# Exploring a nanobody interface with an Acetobacteraceae aldolase

Target, an aldolase from Acetobacteraceae: MPTTLQDREQAFEAKFAHDEEVRFLTRARRDKLFAHWAATELRLSEADTNALVKAVIAIPDGPGHEQALLRHVGDRLRGRSAGSEASLAAALGRCMEQAKLLEATADRSGTA

Starting nanobody, numbered sequentially along its chain: EVQLVESGGGLVQAGGSLRLSCVASGIELSLLSLAWYRQPPGNERDWVATIFSGSTNYADSVKGRFTVSRDNAKNTLYLQMNSLEPEDTATYYCWDIVLEIWGQGTLVTVSS

This is the structural model for those sequences.
């Protein structure tokens, strides 16, 4: 027979899984936005933009993900002012802010 | 549901101007990361301009002639196209990067 403790553990696991999904989606949205920002700075065609987005999305999750992301995009922007460490960090930060805005809107709608 | 609807296309003589509209519904415009694309007849889709939180970028072929602006009260993004050339003939699309939503497009024909 299920118990109250077992029911509480299942509820905690479901919430934790949901929270991890939301964080993952927000980071994925950030990374997609960052790839598109870089594509506009490079004035890429649609085909080349899609290739850059695919490359960025394929960067493995885990420790070092953000460093790999910044290195990949920074290598493409080498020699441009947009490719400086300061510009890359600022662009990624704006992408994260935008991704969080959409997350906050979804959370508000979902909790109603 | 979130939708993007373009309008304002038509036939215009070279040297003329048009203003395209992209109306968003189901979401506030400020939450979107929008781009204008165009597809010339029989050709691949080309990037035109991106408006992204804190950044507006234009393709070299339209820079100085096209301007993106917005009207928050109407939830509408505009593309002002000046000094139009026959090479600007295309179907123009509005697109959101994060949601991957396309409008249906509006045809612009520039005659010589």
């Amino acid at each position: 027979m299920p118990t109250t403790l077992q029911d509480r553990e299942q509820a905690f696991e479901a919430k934790f899984a949901h929270d991890e999904e939301v964080r993952f989606l927000t980071r994925a949205r950030r990374d997609k936005l960052f790839a598109h920002w870089a594509a506009t700075e490079l004035r890429l065609s649609e085909a080349d933009t899609n290739a850059l987005v695919k490359a960025v999305i394929a960067i493995p999750d885990g420790p070092g993900h953000e460093q790999a992301l910044l290195r990949h995009v920074g290598d493409r922007l080498r020699g441009r002012s947009a490719g400086s460490e300061a510009s890359l960090a600022a662009a990624l930060g704006r992408c994260m802010e935008q991704a969080k805005l959409l997350e906050a809107t979804a959370d508000r709608s979902g909790t109603a | 549901e979130v939708q993007l609807v373009e309008s304002g296309g038509g036939l215009v003589q070279a040297g003329g101007s048009l203003r395209l509209s992209c109306v968003a519904s189901g979401i506030e415009l400020s939450l979107l990361s929008l781009a204008w694309y165009r597809q010339p007849p029989g050709n691949e889709r080309d990037w035109v301009a991106t408006i992204f939180s804190g950044s507006t970028n234009y393709a070299d072929s339209v820079k100085g002639r096209f301007t993106v602006s917005r009207d928050n009260a109407k939830n509408t993004l505009y593309l002002q196209m000046n000094s139009l050339e026959p090479e600007d003939t295309a179907t123009y699309y509005c697109w959101d990067i994060v949601l991957e939503i396309w409008g249906q497009g509006t045809l612009v024909t520039v005659s010589s």

All structures and binding outcomes here were predicted by computer, and none was measured.

## Mutant 1

Ser30Val/Leu32Val/Tyr58Phe made a poorer predicted binder than its parent, the starting design. In CDR1, the first binding loop, Ser30 and Leu32 had only grazed target Gln98, while CDR2's Tyr58 had no steady contact. The mutant could not be placed reliably, and those sparse contacts did not explain why.

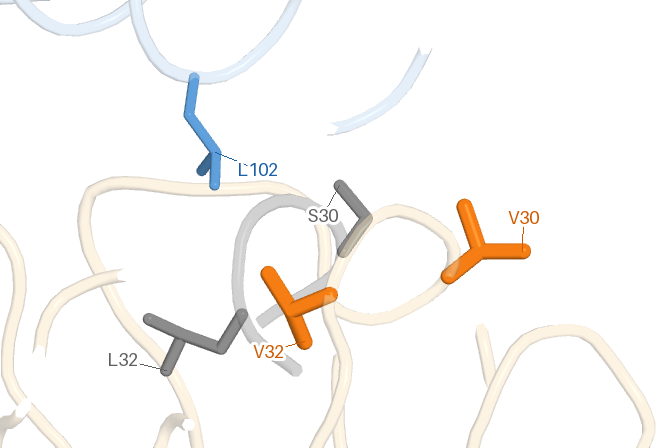
Leu32Val and Ser30Val near target Leu102, with old side chains gray, new ones orange and target residues blue. In every panel, a dashed line is a polar contact in that particular model; the description keeps to bonds found in a majority of the models.

## Mutant 2

Computed binding went down with Phe52Ile/Ser53Gly/Ile97Pro/Val98Ile, and the binding position became uncertain. CDR2's Phe52 and CDR3's Ile97 and Val98 had all packed against target Leu33. Removing an aromatic ring and constraining the backbone with proline may have disturbed this hydrophobic cluster.

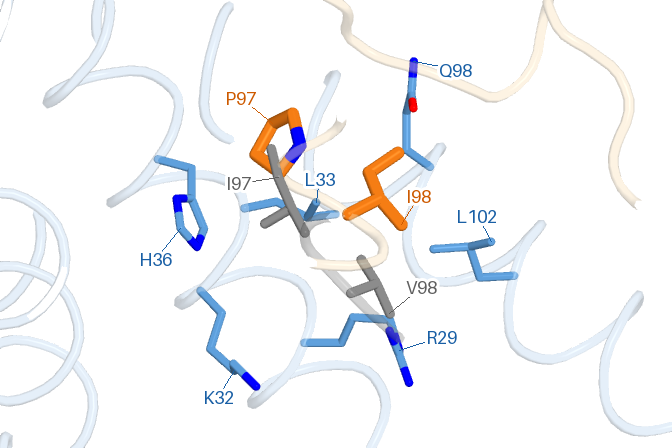
Val98Ile and Ile97Pro with target Arg29, Leu33 and His36.

## Mutant 3

Leu32Arg/Thr50Asn/Phe52Thr/Ile97Thr was predicted to destabilize the complex. Binder Phe52 had covered target Leu33 and Cys95, and binder Ile97 had met target Leu33 and His36. No dependable arrangement emerged, perhaps because small, polar threonines covered that surface poorly, though the other replacements could have contributed.

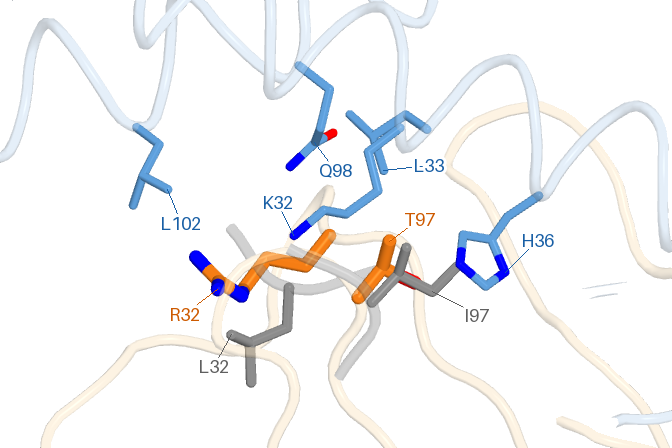
Ile97Thr and Leu32Arg overlaid on the parent's pose, with target Leu33, His36 and Gln98.

## Mutant 4

With Ser30Thr/Leu31Gln/Leu32Phe, computed binding fell. Binder Leu31 had hydrogen-bonded through its backbone to target Gln98 and rested against target Leu101 and Thr105. Polar glutamine might have suited that patch badly, but three changes and an unresolved pose left the cause open.

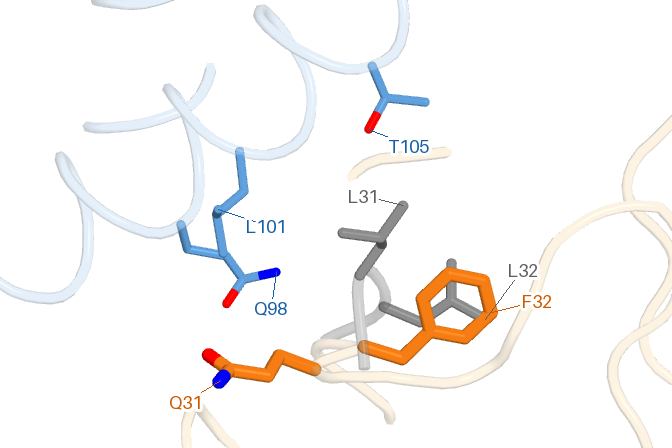
Leu31Gln and Leu32Phe superimposed on the parent's pose, with target Gln98, Leu101 and Thr105.

## Mutant 5

Leu31Pro/Phe52Trp/Ser53Val/Leu99Val gave a poorer predicted binder, with no trustworthy placement. Proline lacks a backbone NH and could have upset binder residue 31's hydrogen bond to target Gln98. Tryptophan might also have crowded target Leu33 and Cys95, where binder Phe52 had fitted.

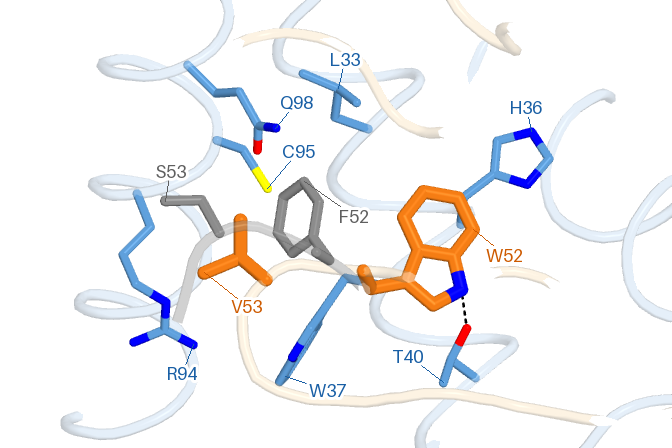
Phe52Trp and Ser53Val with target Leu33, Arg94 and Cys95.

## Mutant 6

Ile97Tyr alone lowered computed binding. The binder's isoleucine had nestled against target Leu33 and His36, whereas the tyrosine mutant had no well-defined docking position. The larger ring was probably hard to accommodate with the rest of this parent unchanged.

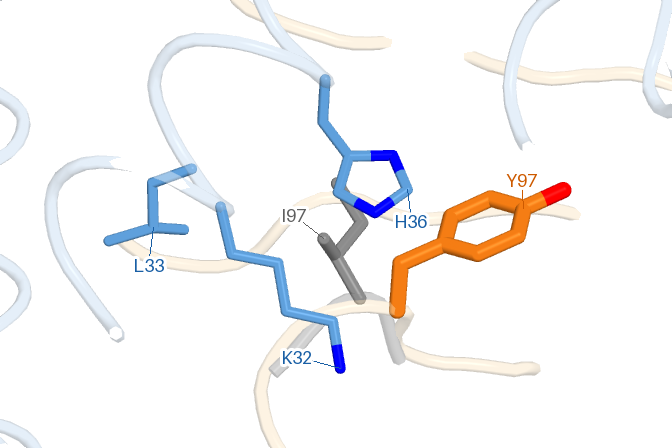
Ile97Tyr with target Lys32, Leu33 and His36.

## Mutant 7

Thr50Leu/Phe52Thr/Ile97Ser was predicted to destabilize the complex, whose geometry became unclear. As in mutant 3, binder Phe52 and Ile97 gave way to small hydroxyl-bearing residues, plausibly exposing target Leu33. Leucine at binder position 50, previously just brushing target Thr40, did not compensate.

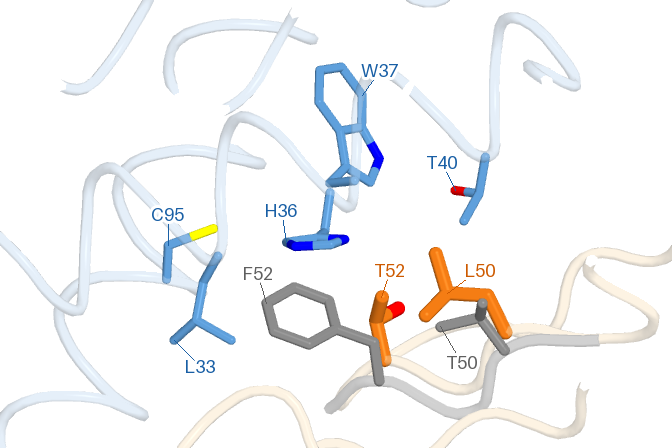
Phe52Thr and Thr50Leu laid over the parent's pose, with target Leu33, Thr40 and Cys95.

## Mutant 8

Computed binding dropped with Ser55Gly/Thr56Pro/Ile97Tyr/Val98Ala. The two CDR2 positions had lacked lasting contacts, but binder Val98 had leaned on target Arg29 and Leu33. Shrinking it to alanine did not rescue the neighboring tyrosine, and the pose was indeterminate.

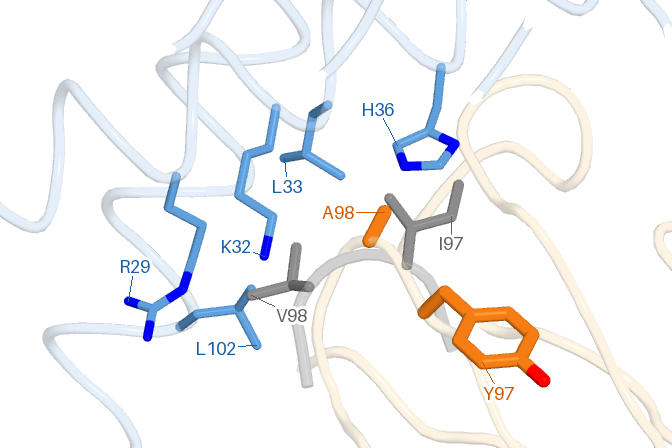
Val98Ala and Ile97Tyr with target Arg29, Leu33 and His36.

## Mutant 9

The single replacement Leu32Gly produced a poorer predicted binder that could not be positioned with confidence. Binder Leu32 had scarcely reached target Gln98, so lost contact seemed an insufficient explanation. Leucine may instead have supported CDR1's shape, which flexible glycine could loosen.

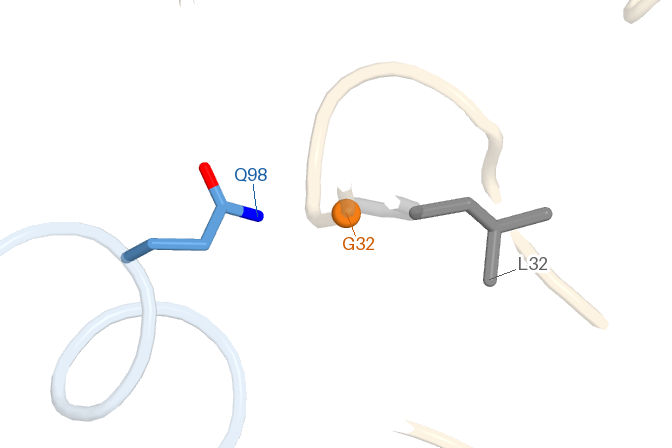
Leu32Gly overlaid on the parent's pose, with target Gln98.

## Mutant 10

Glu28Asp/Thr56Pro/Ile97Tyr/Val98Ala sent computed binding down, leaving no convincing pose. Binder Glu28 and Thr56 had made no persistent contacts. As in mutant 8, disturbed CDR3 packing around target Leu33 was a possible cause, although both mutants also put proline into CDR2.

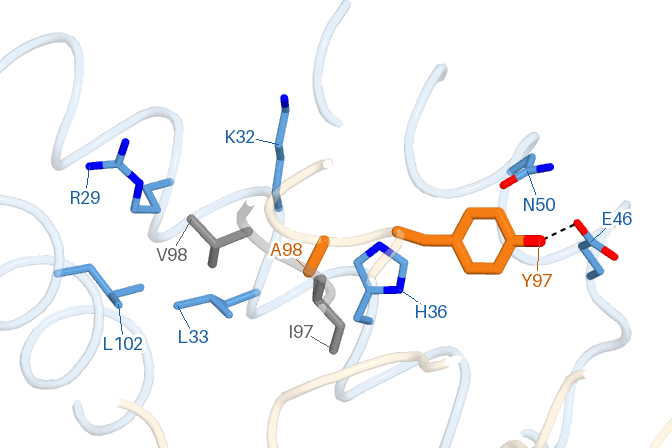
Val98Ala and Ile97Tyr with target Arg29, Leu33 and His36.

## Mutant 11

Leu31Ala was predicted to stabilize the complex, and this mutant became the parent. The binder's alanine retained the backbone hydrogen bond to target Gln98 and the contact with target Thr105, while exchanging target Leu101 for Leu102. Binder Ile27 also gained packing against target Thr105. The small methyl group probably let CDR1 settle more comfortably against the helix.

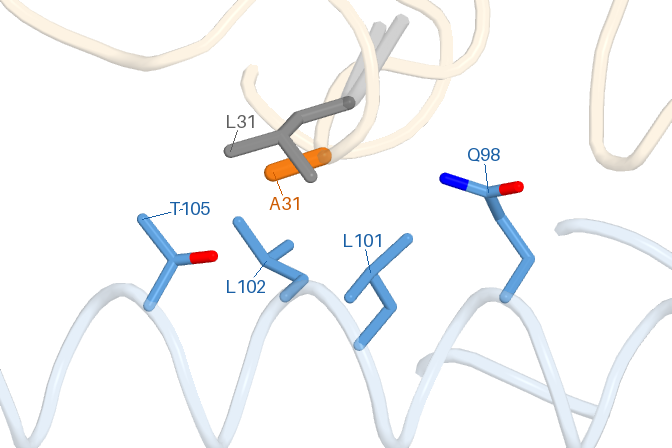
Leu31Ala with target Gln98, Leu101, Leu102 and Thr105.

## Mutant 12

Leu29Ile/Ser33Thr/Ile97Tyr/Leu99Phe made a better predicted binder and was carried forward. Binder residue 29 still had no stable contact. Binder Thr33 hydrogen-bonded to target Gln98, which serine had only skimmed. In CDR3, Tyr97 kept the packing on target His36 but gave up Leu33, while the broader Phe99 covered target Leu101 as well as Leu102.

The nanobody also shifted. Its Trp47 gained packing on target Glu46, its Phe52 reached target Thr40, and its Ser55 hydrogen-bonded to target Glu41. Meanwhile, binder Ile27 and Ala31 left target Thr105, and binder Ser30 lost a backbone hydrogen bond to target Gln98. Tyrosine had been unfavorable in mutant 6, so its fit apparently depended on the surrounding residues. No single replacement could be credited.

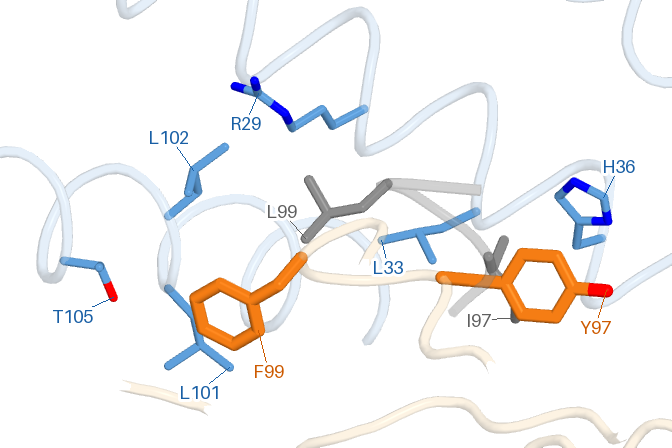
Ile97Tyr and Leu99Phe with target His36, Leu101 and Leu102.

## Mutant 13

Computed binding fell sharply with Ala31Leu/Tyr97Lys/Phe99Leu, and no reliable pose remained. The mutant undid the favorable alanine and removed the binder's rings from target His36, Leu101 and Leu102. Flexible, charged lysine was probably a poor substitute for tyrosine's flat face, particularly near target Lys32.

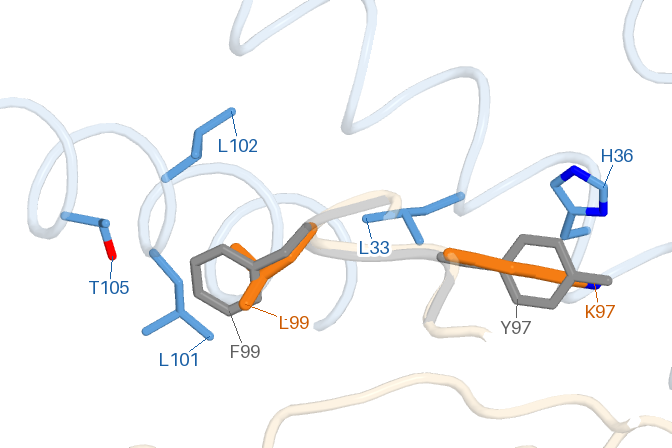
Tyr97Lys and Phe99Leu superimposed on the parent's pose, with target His36, Leu101 and Leu102.

## Mutant 14

Phe52Ser/Asn57Phe/Tyr97Gln was a far poorer predicted binder, of uncertain placement. Binder Phe52 had lain among target Leu33, His36, Trp37, Thr40 and Cys95, a space serine could hardly fill. Binder Asn57 had packed on target Thr40 and Arg43 and hydrogen-bonded to the target's Leu44 backbone, a bond phenylalanine's side chain cannot make. The ring against target His36 was removed too.

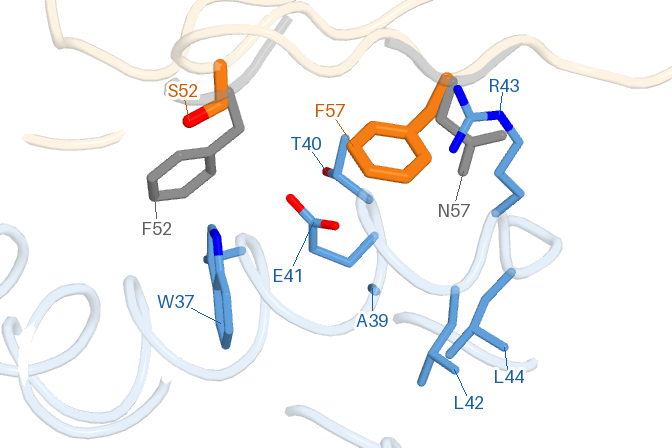
Phe52Ser and Asn57Phe laid over the parent's pose, with target Trp37, Thr40, Arg43 and Leu44.

## Mutant 15

Leu32Phe/Thr56Leu/Tyr97Trp/Val98Leu was predicted to destabilize the complex greatly. In the parent, Tyr97 had met target His36, Val98 had touched target Gln98 and Leu101, and Thr56's backbone had hydrogen-bonded to target Arg43. Every replacement added bulk, suggesting crowding, but the modelled arrangement was too doubtful to confirm it.

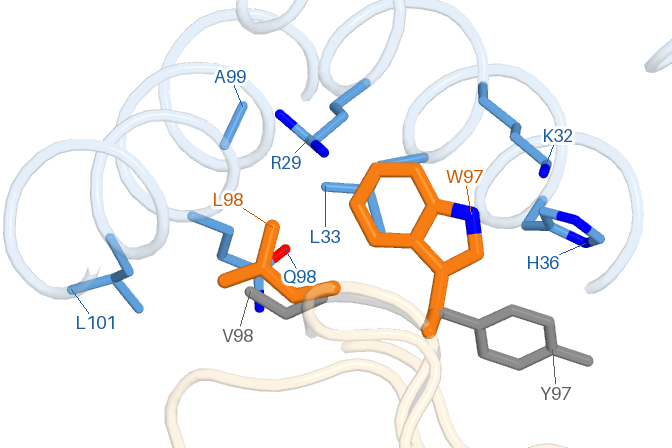
Val98Leu and Tyr97Trp overlaid on the parent's pose, with target His36, Gln98 and Leu101.

## Mutant 16

Computed binding went up with Glu28Pro/Ser53Asn/Gly54Glu, making this mutant the parent. Binder Asn53 packed against target Arg94, which the shorter serine had barely reached. Binder positions 28 and 54 had no steady contacts before or after. The added packing may have helped, but effects on loop shape or charge could not be separated from it.

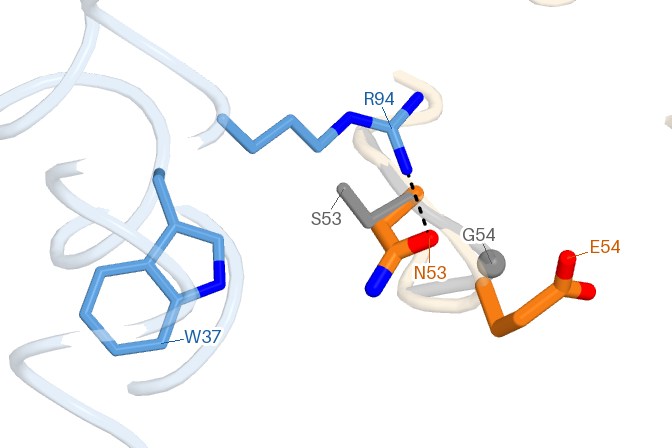
Ser53Asn and Gly54Glu with target Trp37 and Arg94.

## Mutant 17

Thr33Val/Asn53Tyr/Tyr97Ser yielded a much poorer predicted binder, without a credible docking position. Valine resembles threonine in shape but lacks a hydroxyl, so it may have cost binder residue 33 its hydrogen bond to target Gln98. The mutant also added bulk beside target Arg94 and withdrew the ring from target His36.

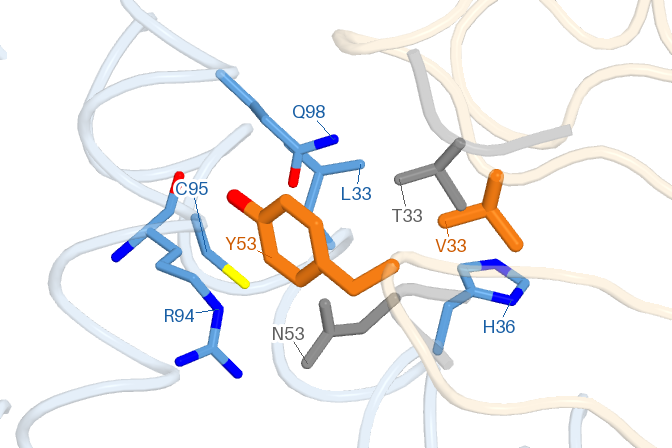
Asn53Tyr and Thr33Val with target Arg94 and Gln98.

## Mutant 18

Computed binding dropped steeply with Phe52Arg/Asn53Phe/Thr56Leu/Val98Leu, and the pose was unresolved. Arginine brought charge to binder Phe52's largely hydrophobic site around target Leu33, Trp37 and Cys95, where burial would probably be costly. Larger residues beside target Arg94 and Gln98 might have added strain.

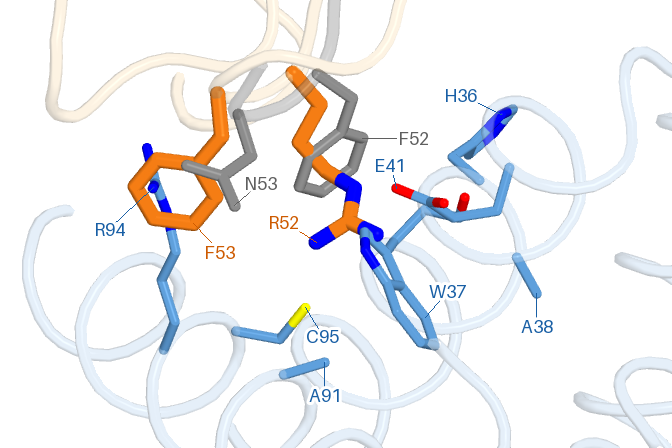
Phe52Arg and Asn53Phe superimposed on the parent's pose, with target Trp37, Arg94 and Cys95.

## What this target wants from a binder

The best design was mutant 16, which accumulated the replacements of mutants 11, 12 and 16. It was a far better predicted binder than the start, although its modelled interface was only moderately certain.

Final nanobody: EVQLVESGGGLVQAGGSLRLSCVASGIPISALTLAWYRQPPGNERDWVATIFNESTNYADSVKGRFTVSRDNAKNTLYLQMNSLEPEDTATYYCWDYVFEIWGQGTLVTVSS

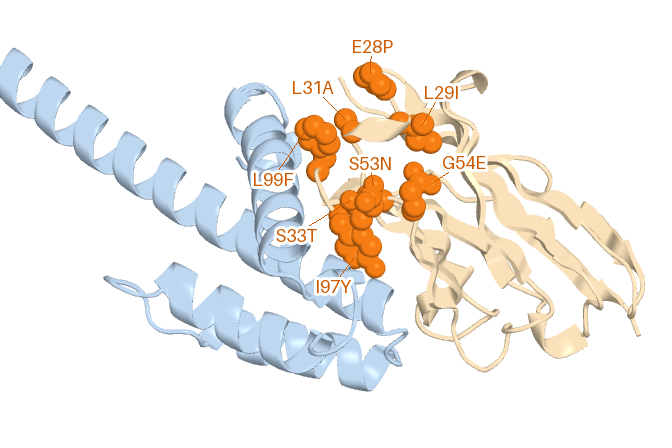
The whole final complex, with the target pale blue, the binder pale orange and side chains differing from the start as orange spheres.

The predictions favored aromatic cover for the target's helices: binder Phe52 among target Leu33, His36, Trp37, Thr40 and Cys95, binder Tyr97 on target His36, and binder Phe99 on target Leu101 and Leu102. Tyrosine was favored only alongside other changes. Compact binder residues surrounded target Gln98, with Ala31 offering a backbone hydrogen bond, Thr33 another hydrogen bond and Val98 packing.

The favored design also used polar partners. Binder Ser55 hydrogen-bonded to target Glu41, and binder Asn57 to the target's Leu44 backbone. Target Arg94 met the binder's Asn53 and Ser30 backbone, while binder Glu100 formed a salt bridge with target Lys32. Framework Trp47 added packing against target Glu46.

The predictions disfavored glycine at binder position 32. They also disfavored combinations that replaced Phe52, put small polar or charged residues at binder position 97, or added bulk at binder positions 53 and 98. Because those replacements came in groups, their individual costs remained uncertain.